# Side-chain changes in a minibinder against a TfoX N-terminal domain-containing protein

The target was a TfoX N-terminal domain-containing protein.

Target sequence: MSYDEKLAARVRRALNRKQGLSERKMFGGICFMLNGNMCGGVLDDELIVRVLPDEYEAAMKRPHTRAFDFTGKPMKGFVVVSPDGCRSDAALKDWVAVGARCARALPAKGAKKRSRKKQLRAGVATPTLIRR

Starting binder sequence: QLEEIEALLEEMLEEMQEIEVDPDTAEMMEDMREIMKELRKMLKELKKMRRKGGNPKEVRKKLMKLNMLFFILWDLYENFKEEQKKKKRKN

The two are predicted to dock like this:
Amino acid sequence: MSYDEKLAARVRRALNRKQGLSERKMFGGICFMLNGNMCGGVLDDELIVRVLPDEYEAAMKRPHTRAFDFTGKPMKGFVVVSPDGCRSDAALKDWVAVGARCARALPAKGAKKRSRKKQLRAGVATPTLIRR
Amino acid sequence: QLEEIEALLEEMLEEMQEIEVDPDTAEMMEDMREIMKELRKMLKELKKMRRKGGNPKEVRKKLMKLNMLFFILWDLYENFKEEQKKKKRKN
């Protein structure tokens, strides 16, 4: 159950108390949402960034960036940034802004109307190995 | 655990079968179905790796990817359902 907590803290700071910020922990990662829409996350030591359709080609040309292809095919709308691509605070802030623009372009989502407690528990690493 | 994710995935699939497909949203549904198909494949592989004593590092990596992909699917699916509700009320 590990992801780079220092990187996650840097992402949290770069989102700088934006309205509607929330987080979801899961096995090996954490997702950040603005008004209920995912803007990005940390998986292991890499940054996942949600990207607007008209910004995707430019994002993919940046160094240390690759397609989000967990399905065996690239999922347009997401990119993966390796540690070297977000090492500086300036680079990280640029990527976080990319994700924030995407998330804010979507309609705000209602709070807990779907009773997603079951999915929330499935998306968080099981606490059986953690005493807290 | 994996069983909980599997059950939620089956519920989503059943709900999608009940939604009317129109030309404007057919591509969106196709994309979500493709993601669900891959998630089922990953679940089967993870179960097999656990039974056969697969490499712990590889199991961990696949589980991390599965959880992230499932969250992304759930987020997209919720947006899709909200758009379908708005569409029907406006018409």

Every structure and binding effect described here came from computation rather than measurement, and is at best a plausible estimate.

## 1. Candidate E34Q + D75A

This pair of changes was expected to hurt binding severely. In the starting design, which served as the template, binder Glu34 formed a salt bridge with target Lys73, while binder Asp75 paired with target Arg50 and Lys109. Neither neutral replacement kept a stable contact, and the binder moved. Losing charges that complemented these basic residues probably explained the result, though the two losses could not be weighed separately.

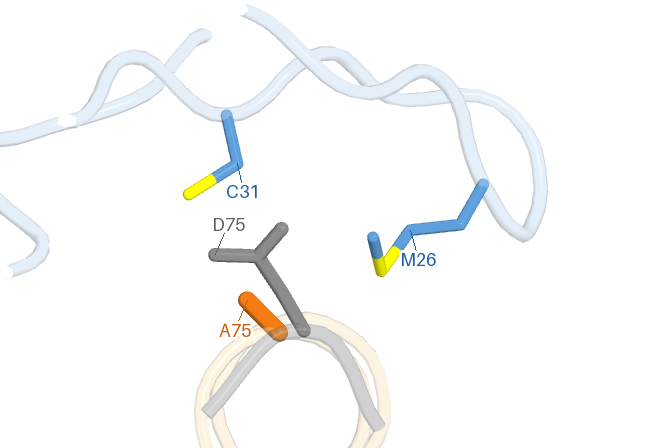
D75A near target Met26 and Cys31, with the old binder overlaid on the new pose, the old side chain gray, the new one orange and target residues blue. Here and below, any dashes link polar atoms that lie close in one sampled model; some don't hold up in repeat predictions, and the text doesn't count them.

## 2. Candidate F71I + D75L + E82Q

A large loss of binding was again predicted, and the binder could not be placed reliably. In the template's third helix, Phe71 lay against target Arg24, Met26, Cys31, Met33 and Met38, whereas Glu82 had no lasting partner. Isoleucine offered less surface than the ring, and leucine could not reproduce the salt bridges of binder Asp75, so either could have been responsible.

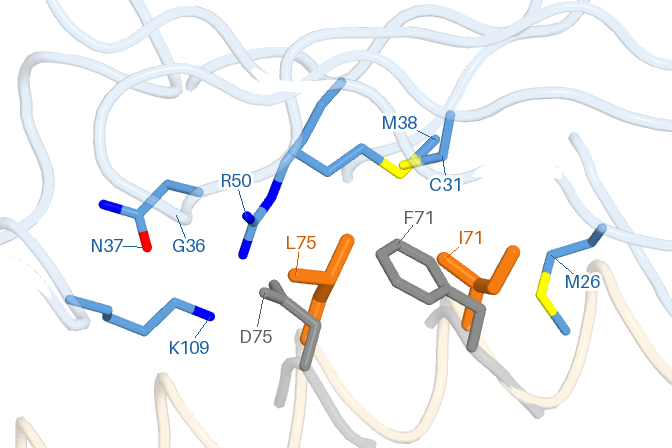
F71I and D75L with target Met26, Cys31, Met38, Arg50 and Lys109.

## 3. Candidate E38H + M42Y

These second-helix changes were expected to hurt. Binder His38 kept the glutamate's contact with target Thr71 and added a hydrogen bond to its backbone. Binder Tyr42, replacing an unengaged methionine, bonded to the backbone of target Phe70. However, the salt bridge from binder Glu34 to target Lys73 disappeared, a loss that may have outweighed the new bonds.

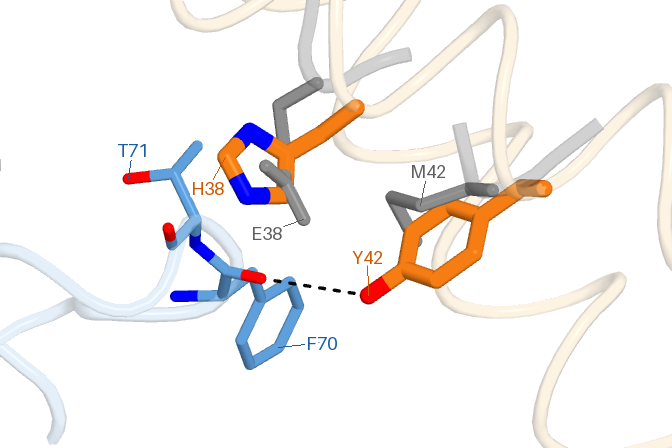
E38H and M42Y with target Phe70 and Thr71.

## 4. Candidate L63K + M64F + N67H

The prediction was for much weaker binding, with no trustworthy arrangement of the complex. All three positions had faced the target's loop around Phe27. Binder Leu63 rested on that ring, Met64 reached target Phe27, Gly28, Leu43 and Asp44, and Asn67 only grazed target Met26 and Phe27. This candidate alone could not show which change was disruptive.

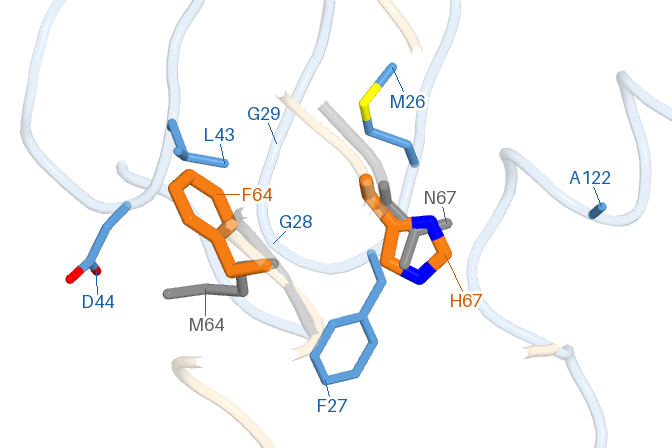
M64F and N67H, overlaid on the template's pose, with target Met26, Phe27, Gly28, Leu43 and Asp44.

## 5. Candidate L8I + F70L

Predicted binding was essentially unchanged, and the template stayed. Neither binder position, in the first and third helices respectively, held a steady contact before or after. The binder settled a little differently, its Leu69 gaining target Phe68 as its Met68 left target Phe70.

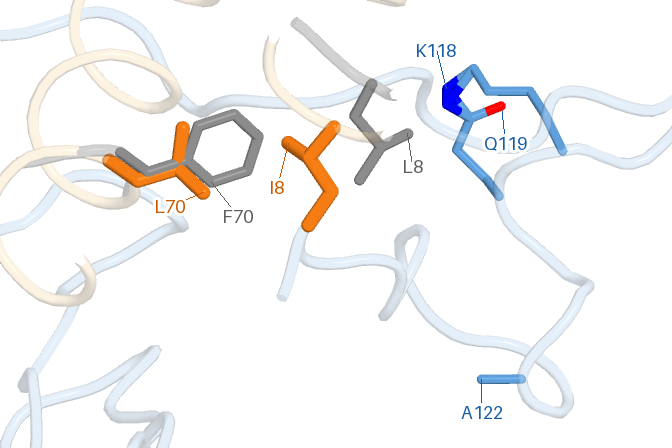
L8I and F70L with target Lys118, Gln119 and Ala122.

## 6. Candidate E38T + K65I

Together these changes were expected to help, and the candidate became the template. Binder Thr38 stayed against target Thr71 and added a hydrogen bond to its backbone. Binder Ile65 met target Phe70 as the lysine had, but with a wholly nonpolar side chain that plausibly suited the ring better. Binder Leu69 gained target Phe68 and Phe70, while binder Met68 lost both, along with target Met26. Histidine had made a similar bond at position 38 in an unfavorable candidate, so the bond alone did not guarantee a gain.

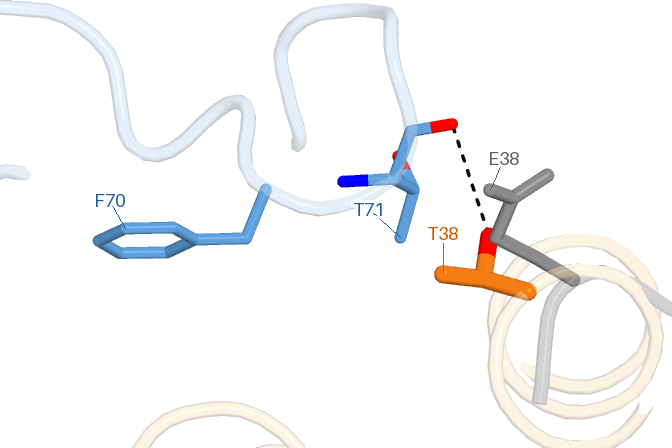
E38T with target Phe70 and Thr71.

## 7. Candidate L63K + N67H + W74Q

This combination was predicted to help binding and was carried forward. Binder Lys63 retained the leucine's contact with target Phe27, presumably through its hydrocarbon stem. Binder His67 spanned target Met26 and Phe27, where the template's asparagine had engaged only Met26. Binder Gln74 gave up the tryptophan's contact with target Lys118.

As the binder repositioned, its Arg60 bonded to the backbone of target Met1 and its Met68 regained target Met26. Fuller coverage around the Phe27 loop may have supplied the benefit. The result also cast suspicion on M64F in candidate 4, although the templates differed.

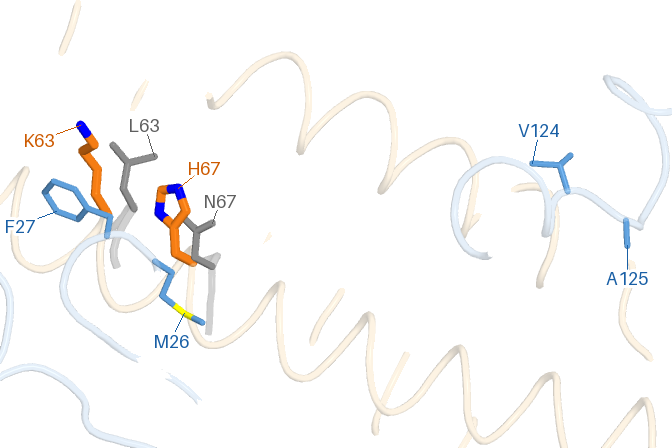
N67H and L63K with target Met26, Phe27, Val124 and Ala125.

## 8. Candidate M42L + E82I

Binding was expected to benefit, making this the new template. Binder position 42 remained out of steady contact, but Ile82 reached target Pro107, a nonpolar ring that the glutamate had not engaged. The binder adjusted, bringing its Asp31 against target Met75 and letting its Asn79 hydrogen-bond to target Asn37 and Arg50. These additions apparently outweighed the loss of binder Arg60's hydrogen bond and of a salt bridge between binder Glu78 and target Lys109.

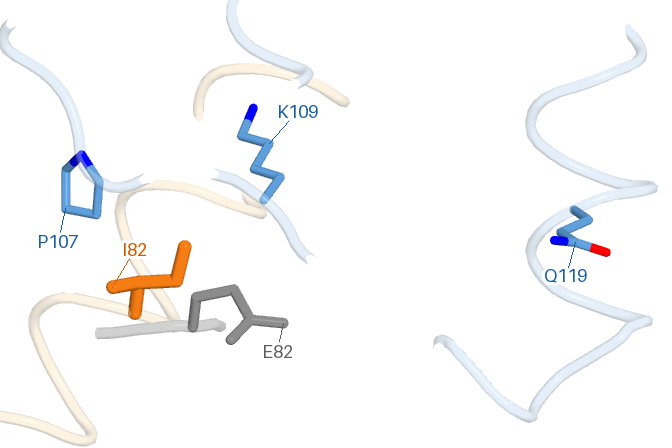
E82I with target Pro107, Lys109 and Gln119.

## 9. Candidate M64F + K86R

The pair was expected to hurt considerably. Binder Met64 had lain along target Phe27, Gly28 and Asp44, whereas the phenylalanine moved in among target Met26, Gly29, Ile30, Cys31 and Leu43. Binder Arg86 lost the lysine's marginal contact with target Pro107. The binder was displaced, breaking its contacts from Asp31 to target Met75, Glu34 to target Lys73 and Arg60 to target Phe27. The rigid ring seemed to find room at the expense of the wider fit.

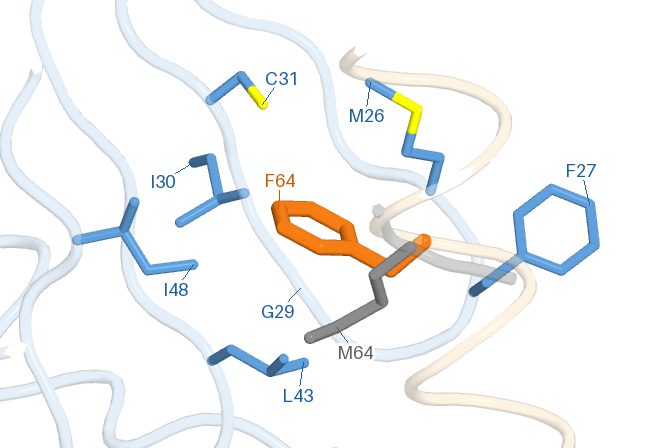
M64F, with the old binder overlaid on the new pose, among target Met26, Phe27, Gly29, Ile30, Cys31 and Leu43.

## 10. Candidate T25E + M68F

No appreciable effect on binding was predicted, and neither change was kept. Binder position 25, in a loop, stayed clear of the target. Binder Phe68 preserved the methionine's contacts with target Met26, Cys31 and Leu43, and extended to target Met38, Ile48 and Phe68. This hydrophobic site appeared to have room for a ring, though the contacts did not explain why the added packing brought no gain.

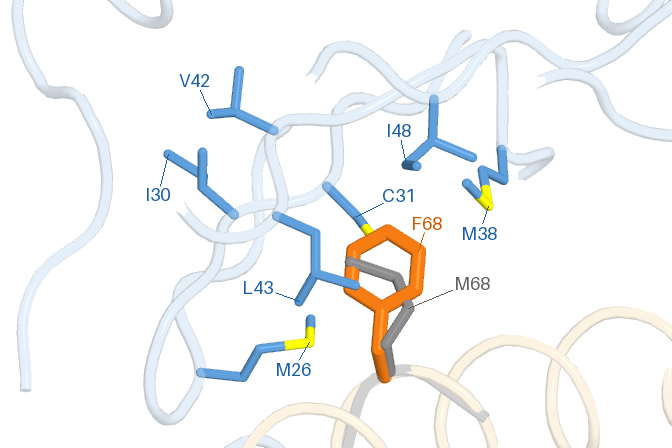
M68F with target Met26, Cys31, Met38, Leu43 and Ile48.

## 11. Candidate L43V + M64F

A steep fall in binding was predicted. Binder position 43 had no stable target contact as either leucine or valine. Binder Phe64 again abandoned the methionine's partners for the target patch of Met26, Gly29, Ile30, Cys31 and Leu43, and the binder adopted a different orientation. The ring was therefore the likelier cause.

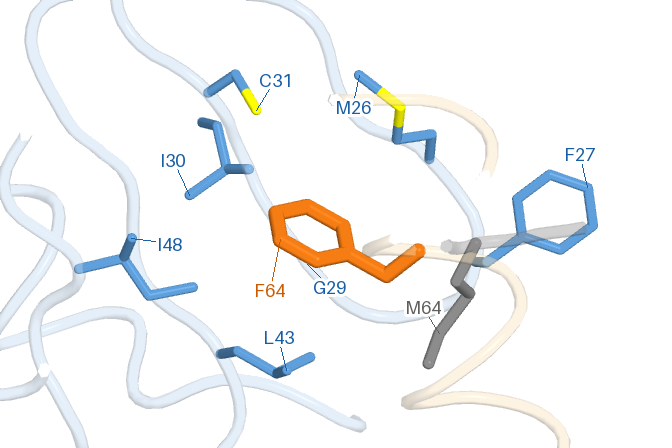
M64F with target Met26, Phe27, Gly29, Ile30, Cys31 and Leu43.

## 12. Candidate E58D + K61R + M64F

These changes were expected to hurt badly. Binder position 58 remained unengaged. Binder Arg61, unlike the lysine, touched target Leu43 and formed salt bridges with target Asp44 and Glu46, but it also approached the like-charged target Arg66. Binder Phe64 entered the same patch as before, reaching target Ile48 too, and binder Asp31, Glu34 and Ile35 lost their hold on target Lys73 and Met75. The new salt bridges evidently did not compensate.

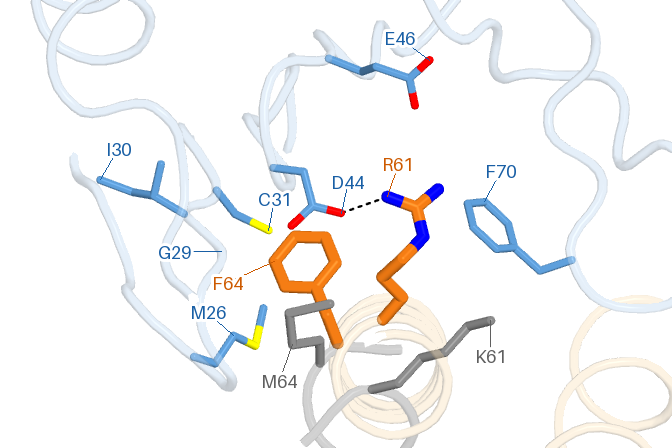
M64F and K61R with target Met26, Ile30, Cys31, Asp44 and Glu46.

## 13. Candidate M64F + L69T

Here too the expected harm was large. Binder Phe64 kept target Phe27 but otherwise turned toward the Cys31 and Leu43 patch, and binder Thr69 exchanged the leucine's contacts with target Phe68 and Phe70 for target Met75. The smaller, polar threonine may have added to the damage. Still, every candidate carrying M64F had fared poorly whatever accompanied it, strongly suggesting that the ring did not suit this position.

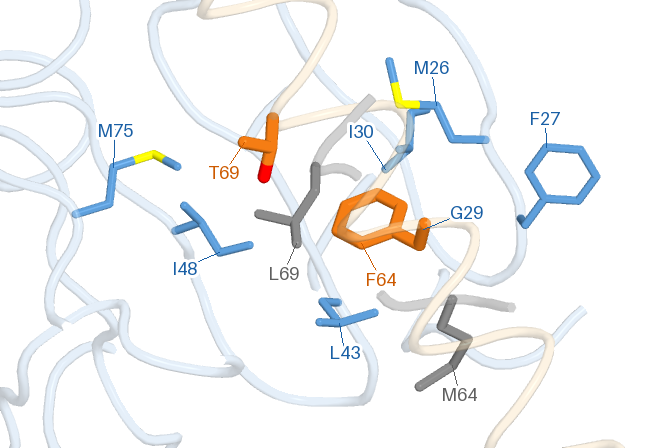
M64F and L69T with target Met26, Phe27, Leu43, Ile48 and Met75.

## 14. Candidate D31N + D75E

The changes were expected neither to help nor to hurt, and were not adopted. Binder Asn31 only brushed target Met75 and Lys76, loosening the aspartate's contact with Met75. Binder Glu75 lost the salt bridge to target Arg50 but kept the one to Lys109, along with backbone hydrogen bonds involving target Met38 and Lys109. Set beside the alanine and leucine candidates, this suggested that an acid mattered here more than its exact length.

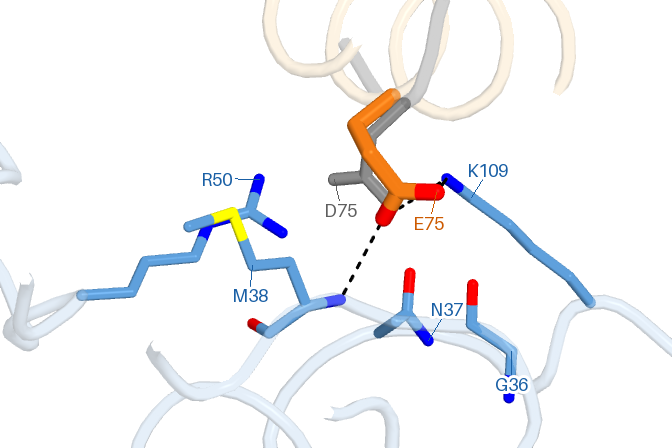
D75E with target Asn37, Met38, Arg50 and Lys109.

## 15. Candidate R60K + I72Y + Y77F

Predicted binding dropped sharply. Binder Lys60 kept target Phe27 and added Met1, while binder position 77 stayed uninvolved. Binder Ile72 had nestled among target Met38, Phe68 and Phe78, and the tyrosine lost Phe68 and reached Arg50 instead. The binder moved, separating its Asp31 from target Met75, Glu34 from target Lys73 and His67 from target Met26. The larger, hydroxyl-bearing ring may have fitted this hydrophobic site poorly.

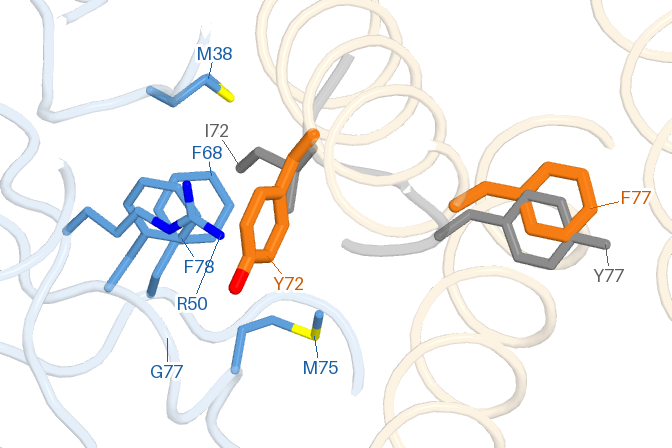
I72Y and Y77F with target Met38, Arg50, Phe68 and Phe78.

## 16. Candidate L8G + E15I + I72Y

This trio was expected to hurt substantially. In the binder's first helix, at previously unengaged positions, Gly8 skimmed target Pro127 and Ile15 met target Ala125. Binder Tyr72 again traded target Phe68 for Arg50, also touching Met75, and the contacts of binder Asp31 and Glu34 again broke. The repetition implicated tyrosine, although glycine could also have destabilized its helix.

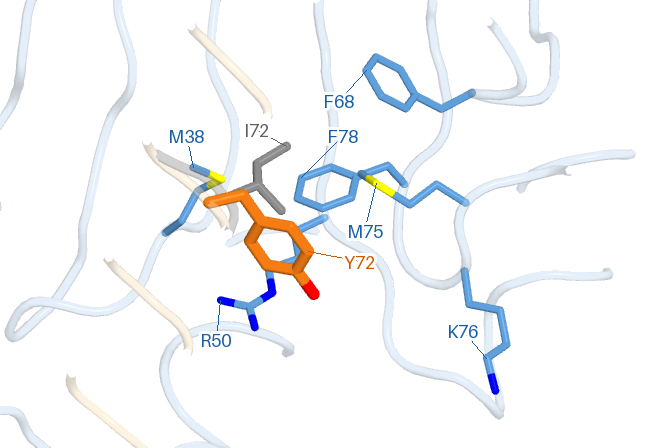
I72Y with target Met38, Arg50, Phe68, Met75 and Phe78.

## 17. Candidate F71Y + K86R

Binding was predicted to stay about level, so the template was retained. Despite some movement of the binder, its Tyr71 kept the phenylalanine's contacts with target Arg24, Met26, Cys31, Met33 and Met38, and its Arg86, like the lysine, only grazed target Pro107. The site apparently tolerated a hydroxyl on the ring. The tolerance of K86R also pointed to M64F as the problem in candidate 9.

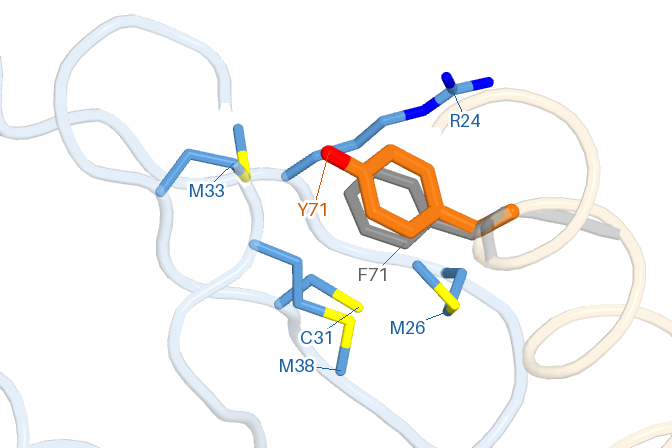
F71Y with target Arg24, Met26, Cys31, Met33 and Met38.

## The final design and the target's preferences

Candidate 8 was the best design, carrying E38T + M42L + L63K + K65I + N67H + W74Q + E82I. Its interface was modelled with confidence, and it was expected to bind far better than the starting design.

Final binder sequence: QLEEIEALLEEMLEEMQEIEVDPDTAEMMEDMREIMKTLRKLLKELKKMRRKGGNPKEVRKKKMILHMLFFILQDLYENFKIEQKKKKRKN

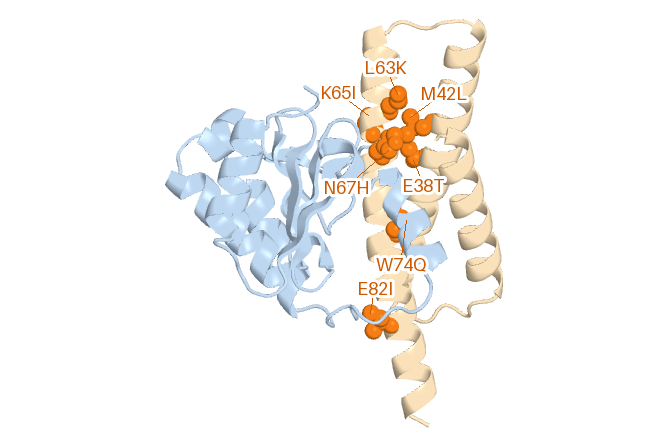
The final complex, with the target pale blue, the binder pale orange and side chains that differ from the start as orange spheres.

The predictions favored a largely hydrophobic face on the binder's third helix. This meant flexible methionine at 64 beside the target's Phe27 loop, methionine or phenylalanine at 68 against target Met26, Cys31 and Leu43, and phenylalanine or tyrosine at 71 over target Met26, Met33 and Met38. Binder Ile65, Leu69 and Ile72 covered the target's Phe68, Phe70 and Phe78. An acid at binder position 75, facing target Lys109 and Arg50, appeared to be the main polar anchor, supported by binder Asn79.

At the edges, the favored combinations placed binder Lys63 and His67 against target Phe27, Ile82 against target Pro107 and Thr38 against target Thr71, though none was tested alone. The predictions argued against phenylalanine at binder position 64, tyrosine at 72 and a nonpolar residue at 75. New local contacts generally did not pay when they came with a loss of the second helix's hold on target Lys73 and Met75.